The target is a Rieske (2Fe-2S) protein from Streptomyces.

Target sequence: MTAGAPQLRGGSRTEPVVRQVTEDLVLVEMGDRKVLAAARCPHRQGKLKFARVDGERLRITCPLHHSTFDLTDGARLSGPKCDTLRVVDALPDPPPGAAS

Starting nanobody, numbered sequentially along the chain: EVQLVESGGGVVQPGGSLRLSCAASGFTGLTLGEYWYRQAAGIERELIASIILDGSTSYVDSVKGRFTISRDNSENTMYLQMNSLRAEDTGLYYCAKRVLPRGFTPRNLTKYTYWGQGTLVTVSS

Structure prediction before any mutation:
């Protein structure tokens, strides 16, 4: 579970979770998707374990200066200019048709 | 470098149990996750269970409550405990490991998935 008060909650859906897994990495869980990301925002080292996550749009927003990144490729979507957030998918996608 | 070897497959009656093992050797870098897949004849390989970096687990609905993935880091071995086996569980079971061989570097996040050769599970009366 998150350590703080998460900004993203869904009453009927799995709530996104961000937790620290190593000093350098956070795990972002959004339903069936699991993404490992750098634990510190590339702008000014904001702690992403406290970030807000939009699980439907696959976005993470740093709490410090509100840099927002795409969780699929780490691209900066808004906020102060900075490097791409390092992200990797932690699980392979299931083969088509297997999950339904 | 990385080698995964499954074992523990066999023939079992419906309702029976098996424990599969996946021994890993030679890996370097950061392990992102470890997985069990299965493949029935003529069907694409299906992810059925995962255990990721922080030890959290996930299962496909058809095996929840019956299968348990676990890991023994001191032996570099992952397990799949399969209980209440059914005929539809018959198939070839593969383990897989997803890694960043160069670690979590600023400029290179090349992922690599390593696969075992599979172990056969047959559930028949």
């Amino acid at each position: 579970m998150t350590a703080g008060a998460p900004q993203l909650r869904g009453g009927s859906r799995t709530e996104p979770v961000v937790r620290q897994v190593t000093e350098d990495l956070v795990l972002v869980e959004m339903g069936d998707r699991k993404v490992l990301a750098a634990a510190r925002c590339p702008h000014r080292q904001g702690k992403l374990k406290f970030a807000r996550v939009d699980g439907e749009r696959l976005r993470i927003t740093c709490p410090l200066h509100h840099s927002t990144f795409d969780l699929t490729d780490g691209a900066r979507l808004s906020g102060p200019k900075c490097d791409t957030l390092r992200v990797v998918d932690a699980l392979p996608d299931p083969p088509p048709g297997a999950a339904s | 470098e990385v080698q995964l070897v499954e074992s523990g497959g066999g023939v079992v009656q419906p309702g029976g149990s098996l424990r599969l093992s996946c021994a890993a050797s030679g890996f370097t870098g950061l392990t992102l996750g470890e997985y069990w897949y299965r493949q029935a004849a003529g069907i694409e390989r299906e992810l059925i269970a995962s255990i990721i970096l922080d030890g959290s687990t996930s299962y496909v609905d058809s095996v929840k409550g019956r299968f348990t993935i676990s890991r023994d880091n001191s032996e570099n071995t992952m397990y799949l405990q399969m209980n209440s086996l059914r005929a539809e569980d018959t198939g070839l079971y593969y383990c897989a490991k997803r890694v960043l061989p160069r670690g979590f570097t600023p400029r290179n996040l090349t992922k690599y998935t390593y696969w075992g050769q599979g172990t056969l599970v047959t559930v028949s009366s």

All structures and binding outcomes here are predictions, with no measurements behind them.

The first variant, L32→V/N108→D, left predicted affinity about unchanged, and the starting design remained the parent. Binder L32 had only grazed target L36, V88, D89 and A90, while binder N108 had no steady partner. The variant could not be placed reliably, so its contacts were unknown.

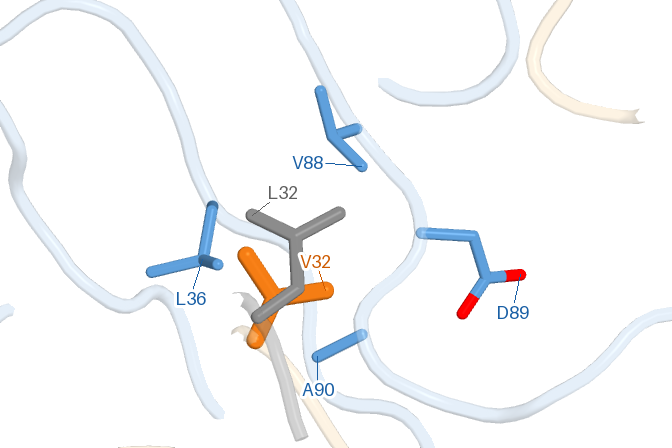
Binder L32→V beside target L36, V88, D89 and A90, with the old side chain gray, the new one orange and target residues blue. Throughout, dashed lines are the polar contacts of just the one model drawn; the description keeps to bonds found in a majority of the models.

D54→T/T105→D was computed to be unfavorable. In CDR2, binder D54 had formed a salt bridge with target R19 and rested on L27, while binder T105 had brushed target R86. Threonine cannot keep that charge pair, a plausible cost, though the new pose was uncertain.

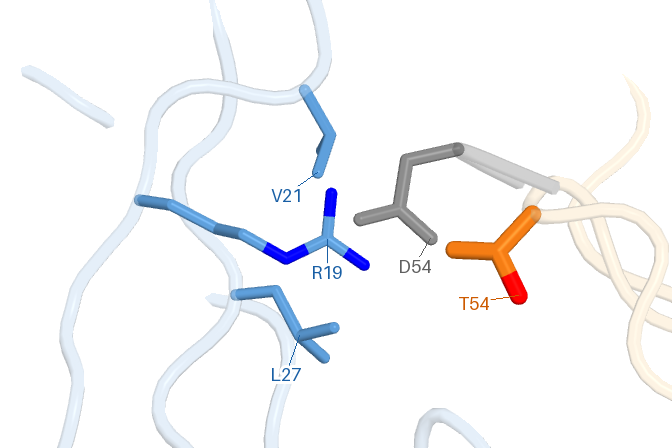
Binder D54→T near target R19, V21 and L27.

D54→I/S56→I came out behind in the prediction, with no dependable pose. Binder S56 had lacked a steady contact. Replacing binder D54 removed a like charge near target E29, but any relief was perhaps outweighed by losing the attraction to target R19.

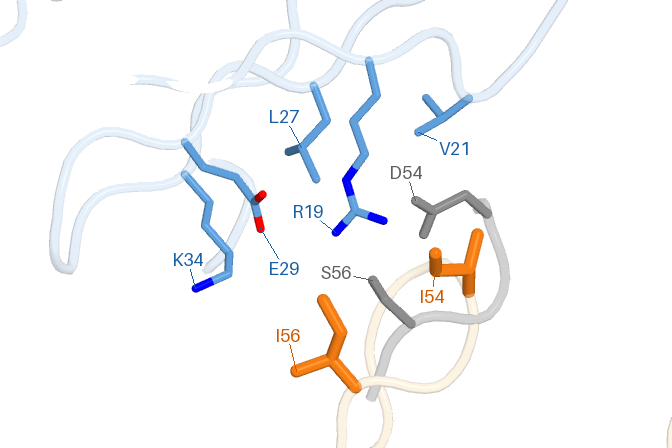
Binder D54→I/S56→I near target R19, L27, E29 and K34.

L30→K/F104→I/P106→Q was expected to reduce affinity. In CDR3, binder F104 had covered target L25, A37, A38, R86 and V88, whereas binder L30 and P106 made only glancing contacts. Isoleucine may have filled that patch less well, but three edits and an unresolved pose left the cause open.

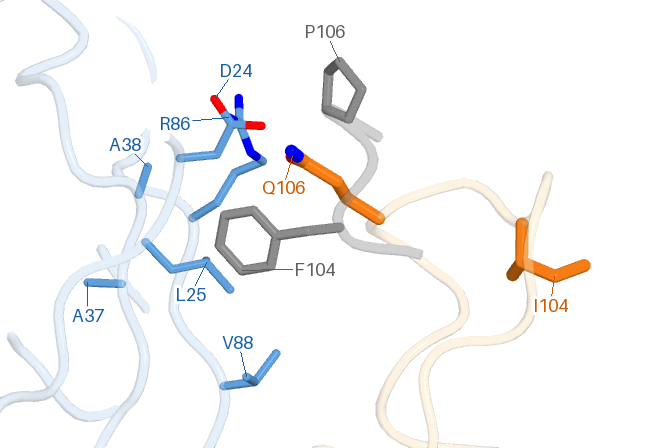
Binder F104→I/P106→Q, laid onto the parent's pose, near target L25, A37, R86 and V88.

L53→I/R98→M/T113→I came out far ahead in the prediction and became the parent. Binder I53 kept target V21 but released L36. In CDR3, M98 gave up arginine's salt bridge to target D89, and I113 reached target P92, where threonine had made no steady contact.

The binder also shifted: its Y35 met target A90, and its framework Y37 hydrogen-bonded to the target P92 backbone and lay against P94. Binder F104 lost target L25, A38 and R86. Nonpolar side chains may have helped the binder settle against this proline-rich stretch, though no edit was tested alone.

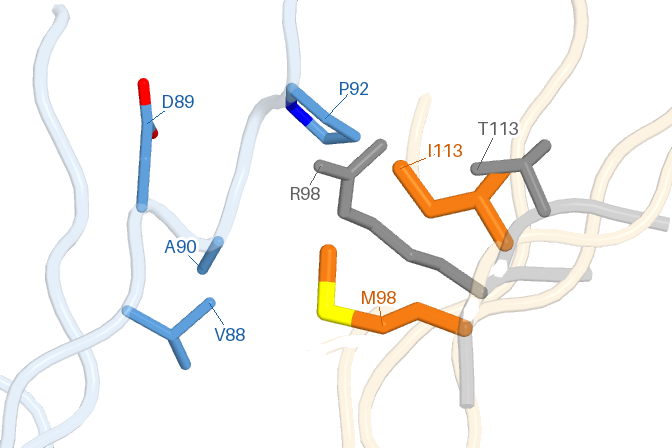
Binder R98→M/T113→I near target V88, D89, A90 and P92.

S56→Y/T57→H/N108→Y was computed to be strongly unfavorable. In this parent, binder S56 hydrogen-bonded to target K34; tyrosine lay against target R19 instead. Binder H57 and Y108 found no steady partners, and binder Y35 and Y37 lost packing on target A90 and P94. A small polar residue seemed better suited to position 56.

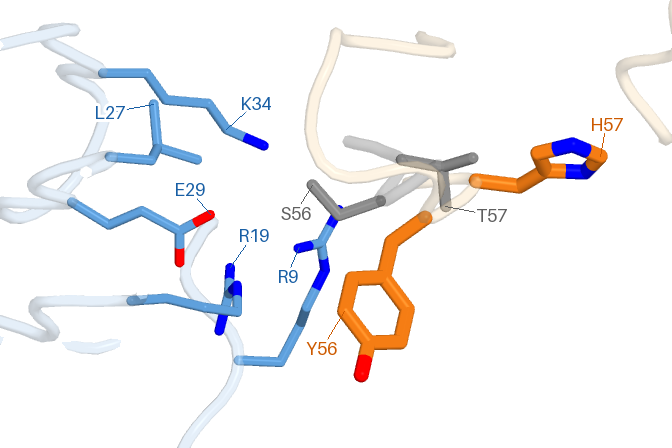
Binder S56→Y/T57→H near target R19, L27, E29 and K34.

R102→S/K111→A was expected to enhance affinity, and both edits were carried forward. Binder position 102 had no steady contact before or after, and A111 met target V88 as lysine had. Binder L109 traded target V87 for A38. These small changes did not clearly explain the gain, although less positive charge near target R86 might have helped.

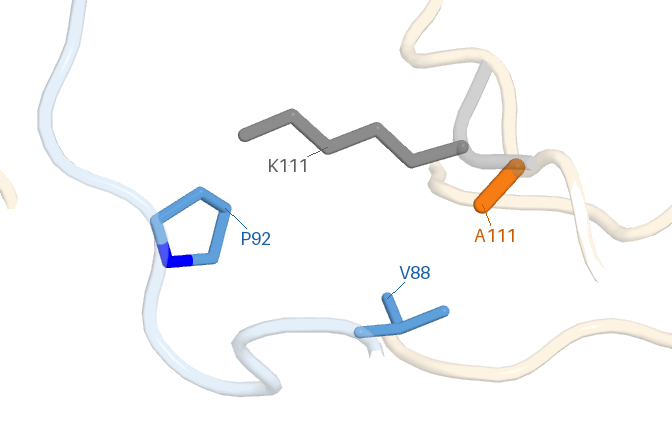
Binder K111→A near target V88 and P92.

With L32→V/F104→Y, the design came out ahead in the prediction and became the new parent. In CDR1, binder V32 kept target L36 and added A90. Binder Y104 rested on target L25, whereas phenylalanine had by then only skimmed target D24. In the binder framework, L47 gained packing and a backbone hydrogen bond with target D93, and Y37 moved from target P94 to P95. Either edit could have improved the nonpolar fit.

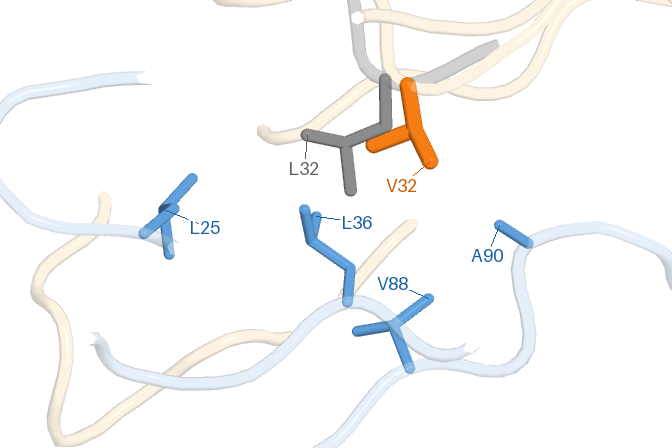
Binder L32→V near target L25, L36, V88 and A90.

Y35→T/Y104→K/L109→Y was expected to reduce affinity sharply and yielded no reliable pose. Binder Y35 had hydrogen-bonded to the target A90 backbone and lain against A90 and P92. Binder Y104 and L109 had shared target L25, with L109 also touching target A37 and R86. Lost reach, added charge or extra bulk could each have disrupted this fit.

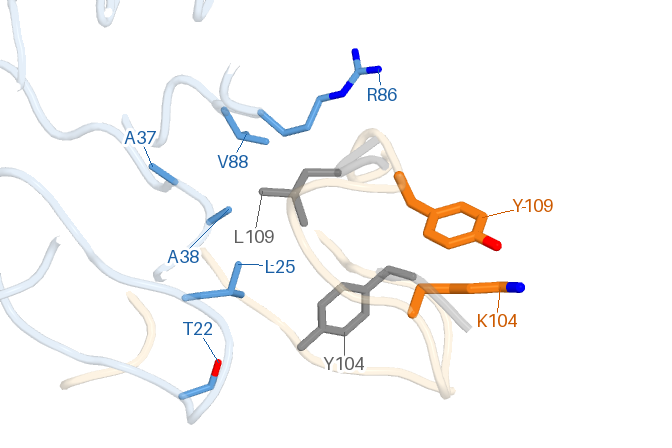
Binder Y104→K/L109→Y, laid onto the parent's pose, near target L25, A37, R86 and V88.

The prediction put L30→Q/M98→T behind the parent. Binder position 30 stayed marginal, while T98 scarcely reached target P92, which methionine had packed against. The pose shifted, and despite some new packing, binder L47 lost target D93 and binder Y37 slid from target P95 to P94. Methionine's nonpolar length may have supported the parent's arrangement.

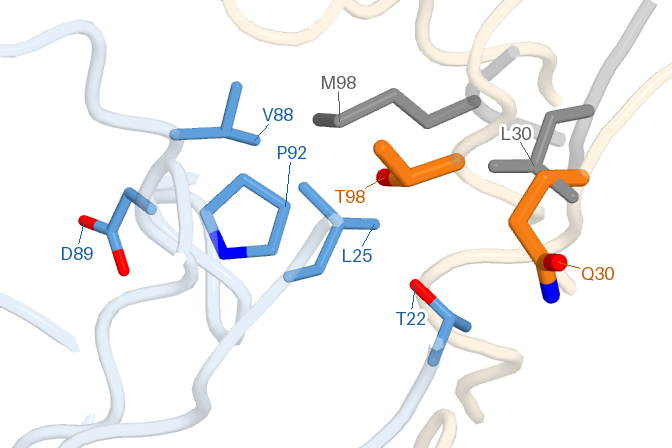
Binder L30→Q/M98→T near target T22, L25, D89 and P92.

V32→L/I53→L/P106→L was computed to be highly unfavorable. Binder L32 kept target L36 but lost A90, binder L53 touched target V21 and T22, and binder L106 remained on target D24. Framework contacts with target D93 and P95 disappeared. The larger residue at 32 may have disturbed the binder's seating, or removing proline may have loosened CDR3.

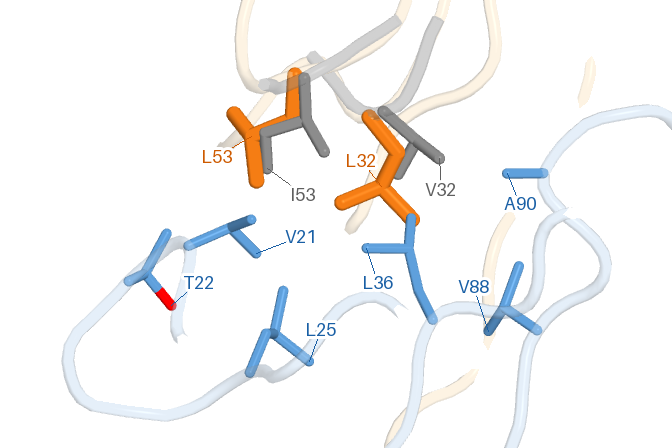
Binder V32→L/I53→L near target V21, T22, L36 and A90.

I53→Y/D54→W/S56→Q came out far behind in the prediction. Both new aromatic rings lay on target V21, but binder position 54 lost its salt bridge with target R19 and its packing on L27. Binder Q56 hydrogen-bonded to target E29 in place of K34, and framework contacts with target D93 and P95 were lost. Bulk apparently could not replace the parent's polar pairings.

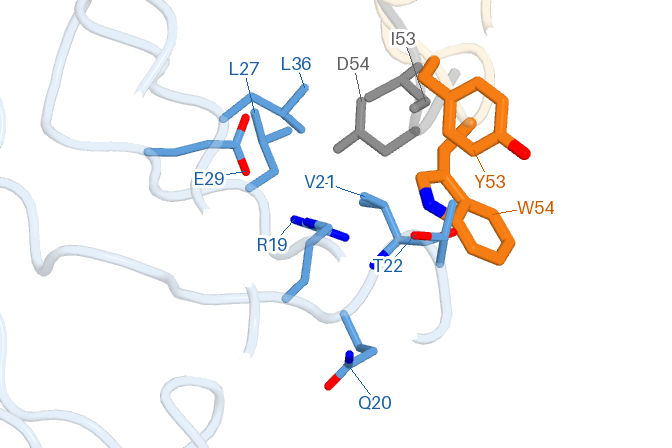
Binder I53→Y/D54→W near target R19, V21, L27 and E29.

For Y35→R/S56→R, a large reduction in affinity was expected. The edits replaced the binder side chains that hydrogen-bonded to the target A90 backbone and to target K34. Arginine at 56 might also have been repelled by that lysine, but no trustworthy pose emerged to show it.

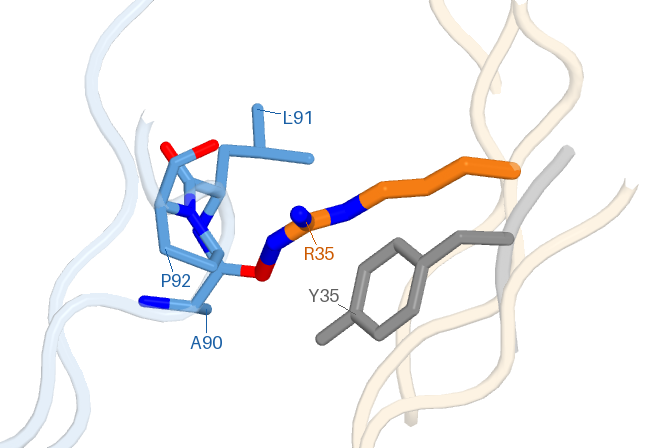
Binder Y35→R near target A90, L91 and P92.

V32→L/I52→T was computed to be very unfavorable, and the binder adopted a different pose. Its I52 had lain against target L27 and K34, whereas threonine met target R19. Binder L32 touched target V21 and L36 and again lacked A90. Both variants that restored this leucine fared badly, but neither isolated it, and polarity at 52 could also have mattered.

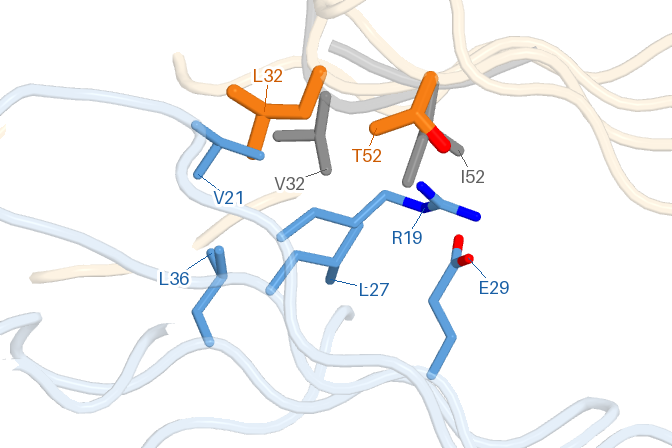
Binder V32→L/I52→T, with the parent laid onto the new pose, near target R19, V21, L27 and L36.

L100→I/L109→R fell far behind in the prediction. Binder position 100 made only faint contacts either way. Binder R109 lost leucine's packing on target L25 and A37 and merely brushed R86, while binder Y104 also left target L25. A positive charge probably suited neither the nonpolar patch nor the target arginine beside it.

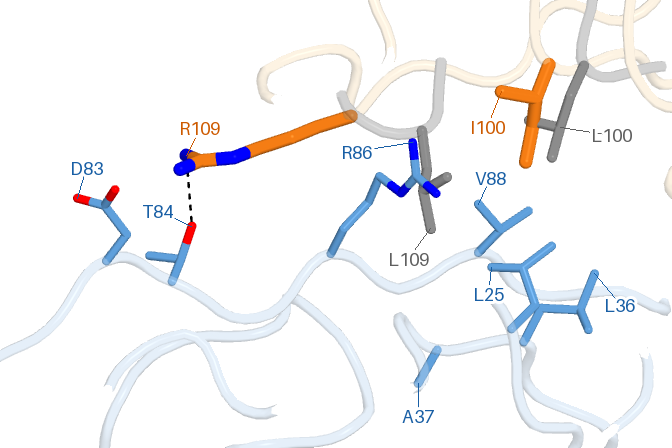
Binder L100→I/L109→R near target L25, L36, A37 and R86.

I52→V/I53→L came out about level in the prediction, so the parent was retained. Binder V52 kept target K34 but lost L27, binder L53 added target L36 to V21, and binder S58 gained a hydrogen bond to target K34. These conservative changes may have offset each other.

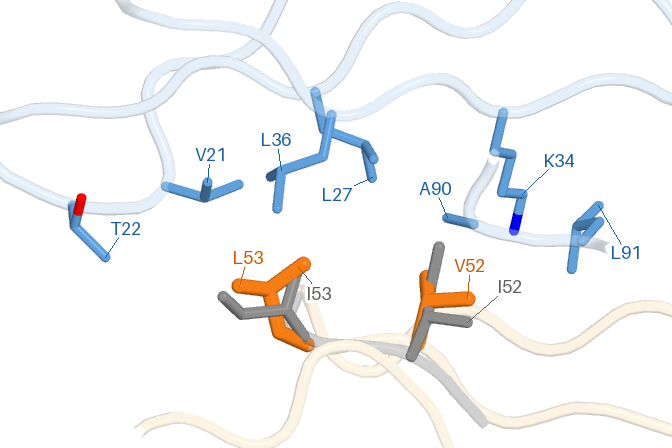
Binder I52→V/I53→L near target V21, L27, K34 and L36.

The best design overall carried L32→V/L53→I/R98→M/R102→S/F104→Y/K111→A/T113→I. It came out far ahead of the start in the prediction, with a confidently modelled interface.

Final sequence: EVQLVESGGGVVQPGGSLRLSCAASGFTGLTVGEYWYRQAAGIERELIASIIIDGSTSYVDSVKGRFTISRDNSENTMYLQMNSLRAEDTGLYYCAKMVLPSGYTPRNLTAYIYWGQGTLVTVSS

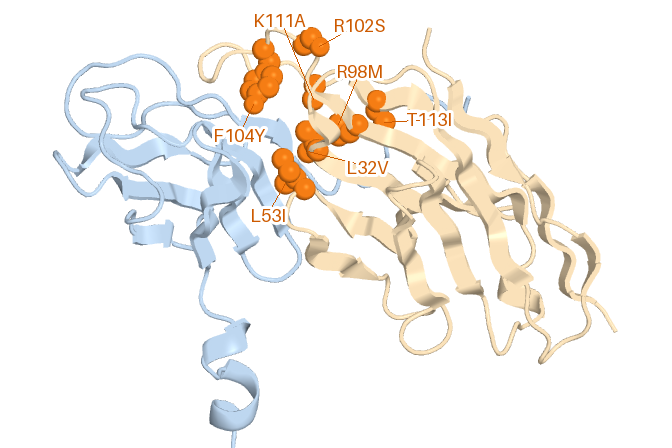
The whole final complex, with the target pale blue, the binder pale orange and side chains that differ from the start as orange spheres.

The predictions favored a binder that followed target A90 through P96 with nonpolar packing and hydrogen bonds involving the backbone. Binder Y35 and Y37 supplied both, as did L47, supported by a compact V32 and by M98, I113 and W115. In CDR2, they favored aliphatic residues at 52 and 53, an acidic 54 facing target R19, and a small polar 56 facing target K34. In CDR3, the preferred design set Y104 and L109 against target L25, a small A111 against target V88, and R107, which was never varied, in a salt bridge with target D83.

The same predictions argued against replacing binder Y35 or D54, crowding CDR2 with large side chains, restoring leucine at 32, using threonine at 52 or 98, or bringing positive charge to the patch around target L25. Because every variant combined edits, these preferences for single positions remained inferences.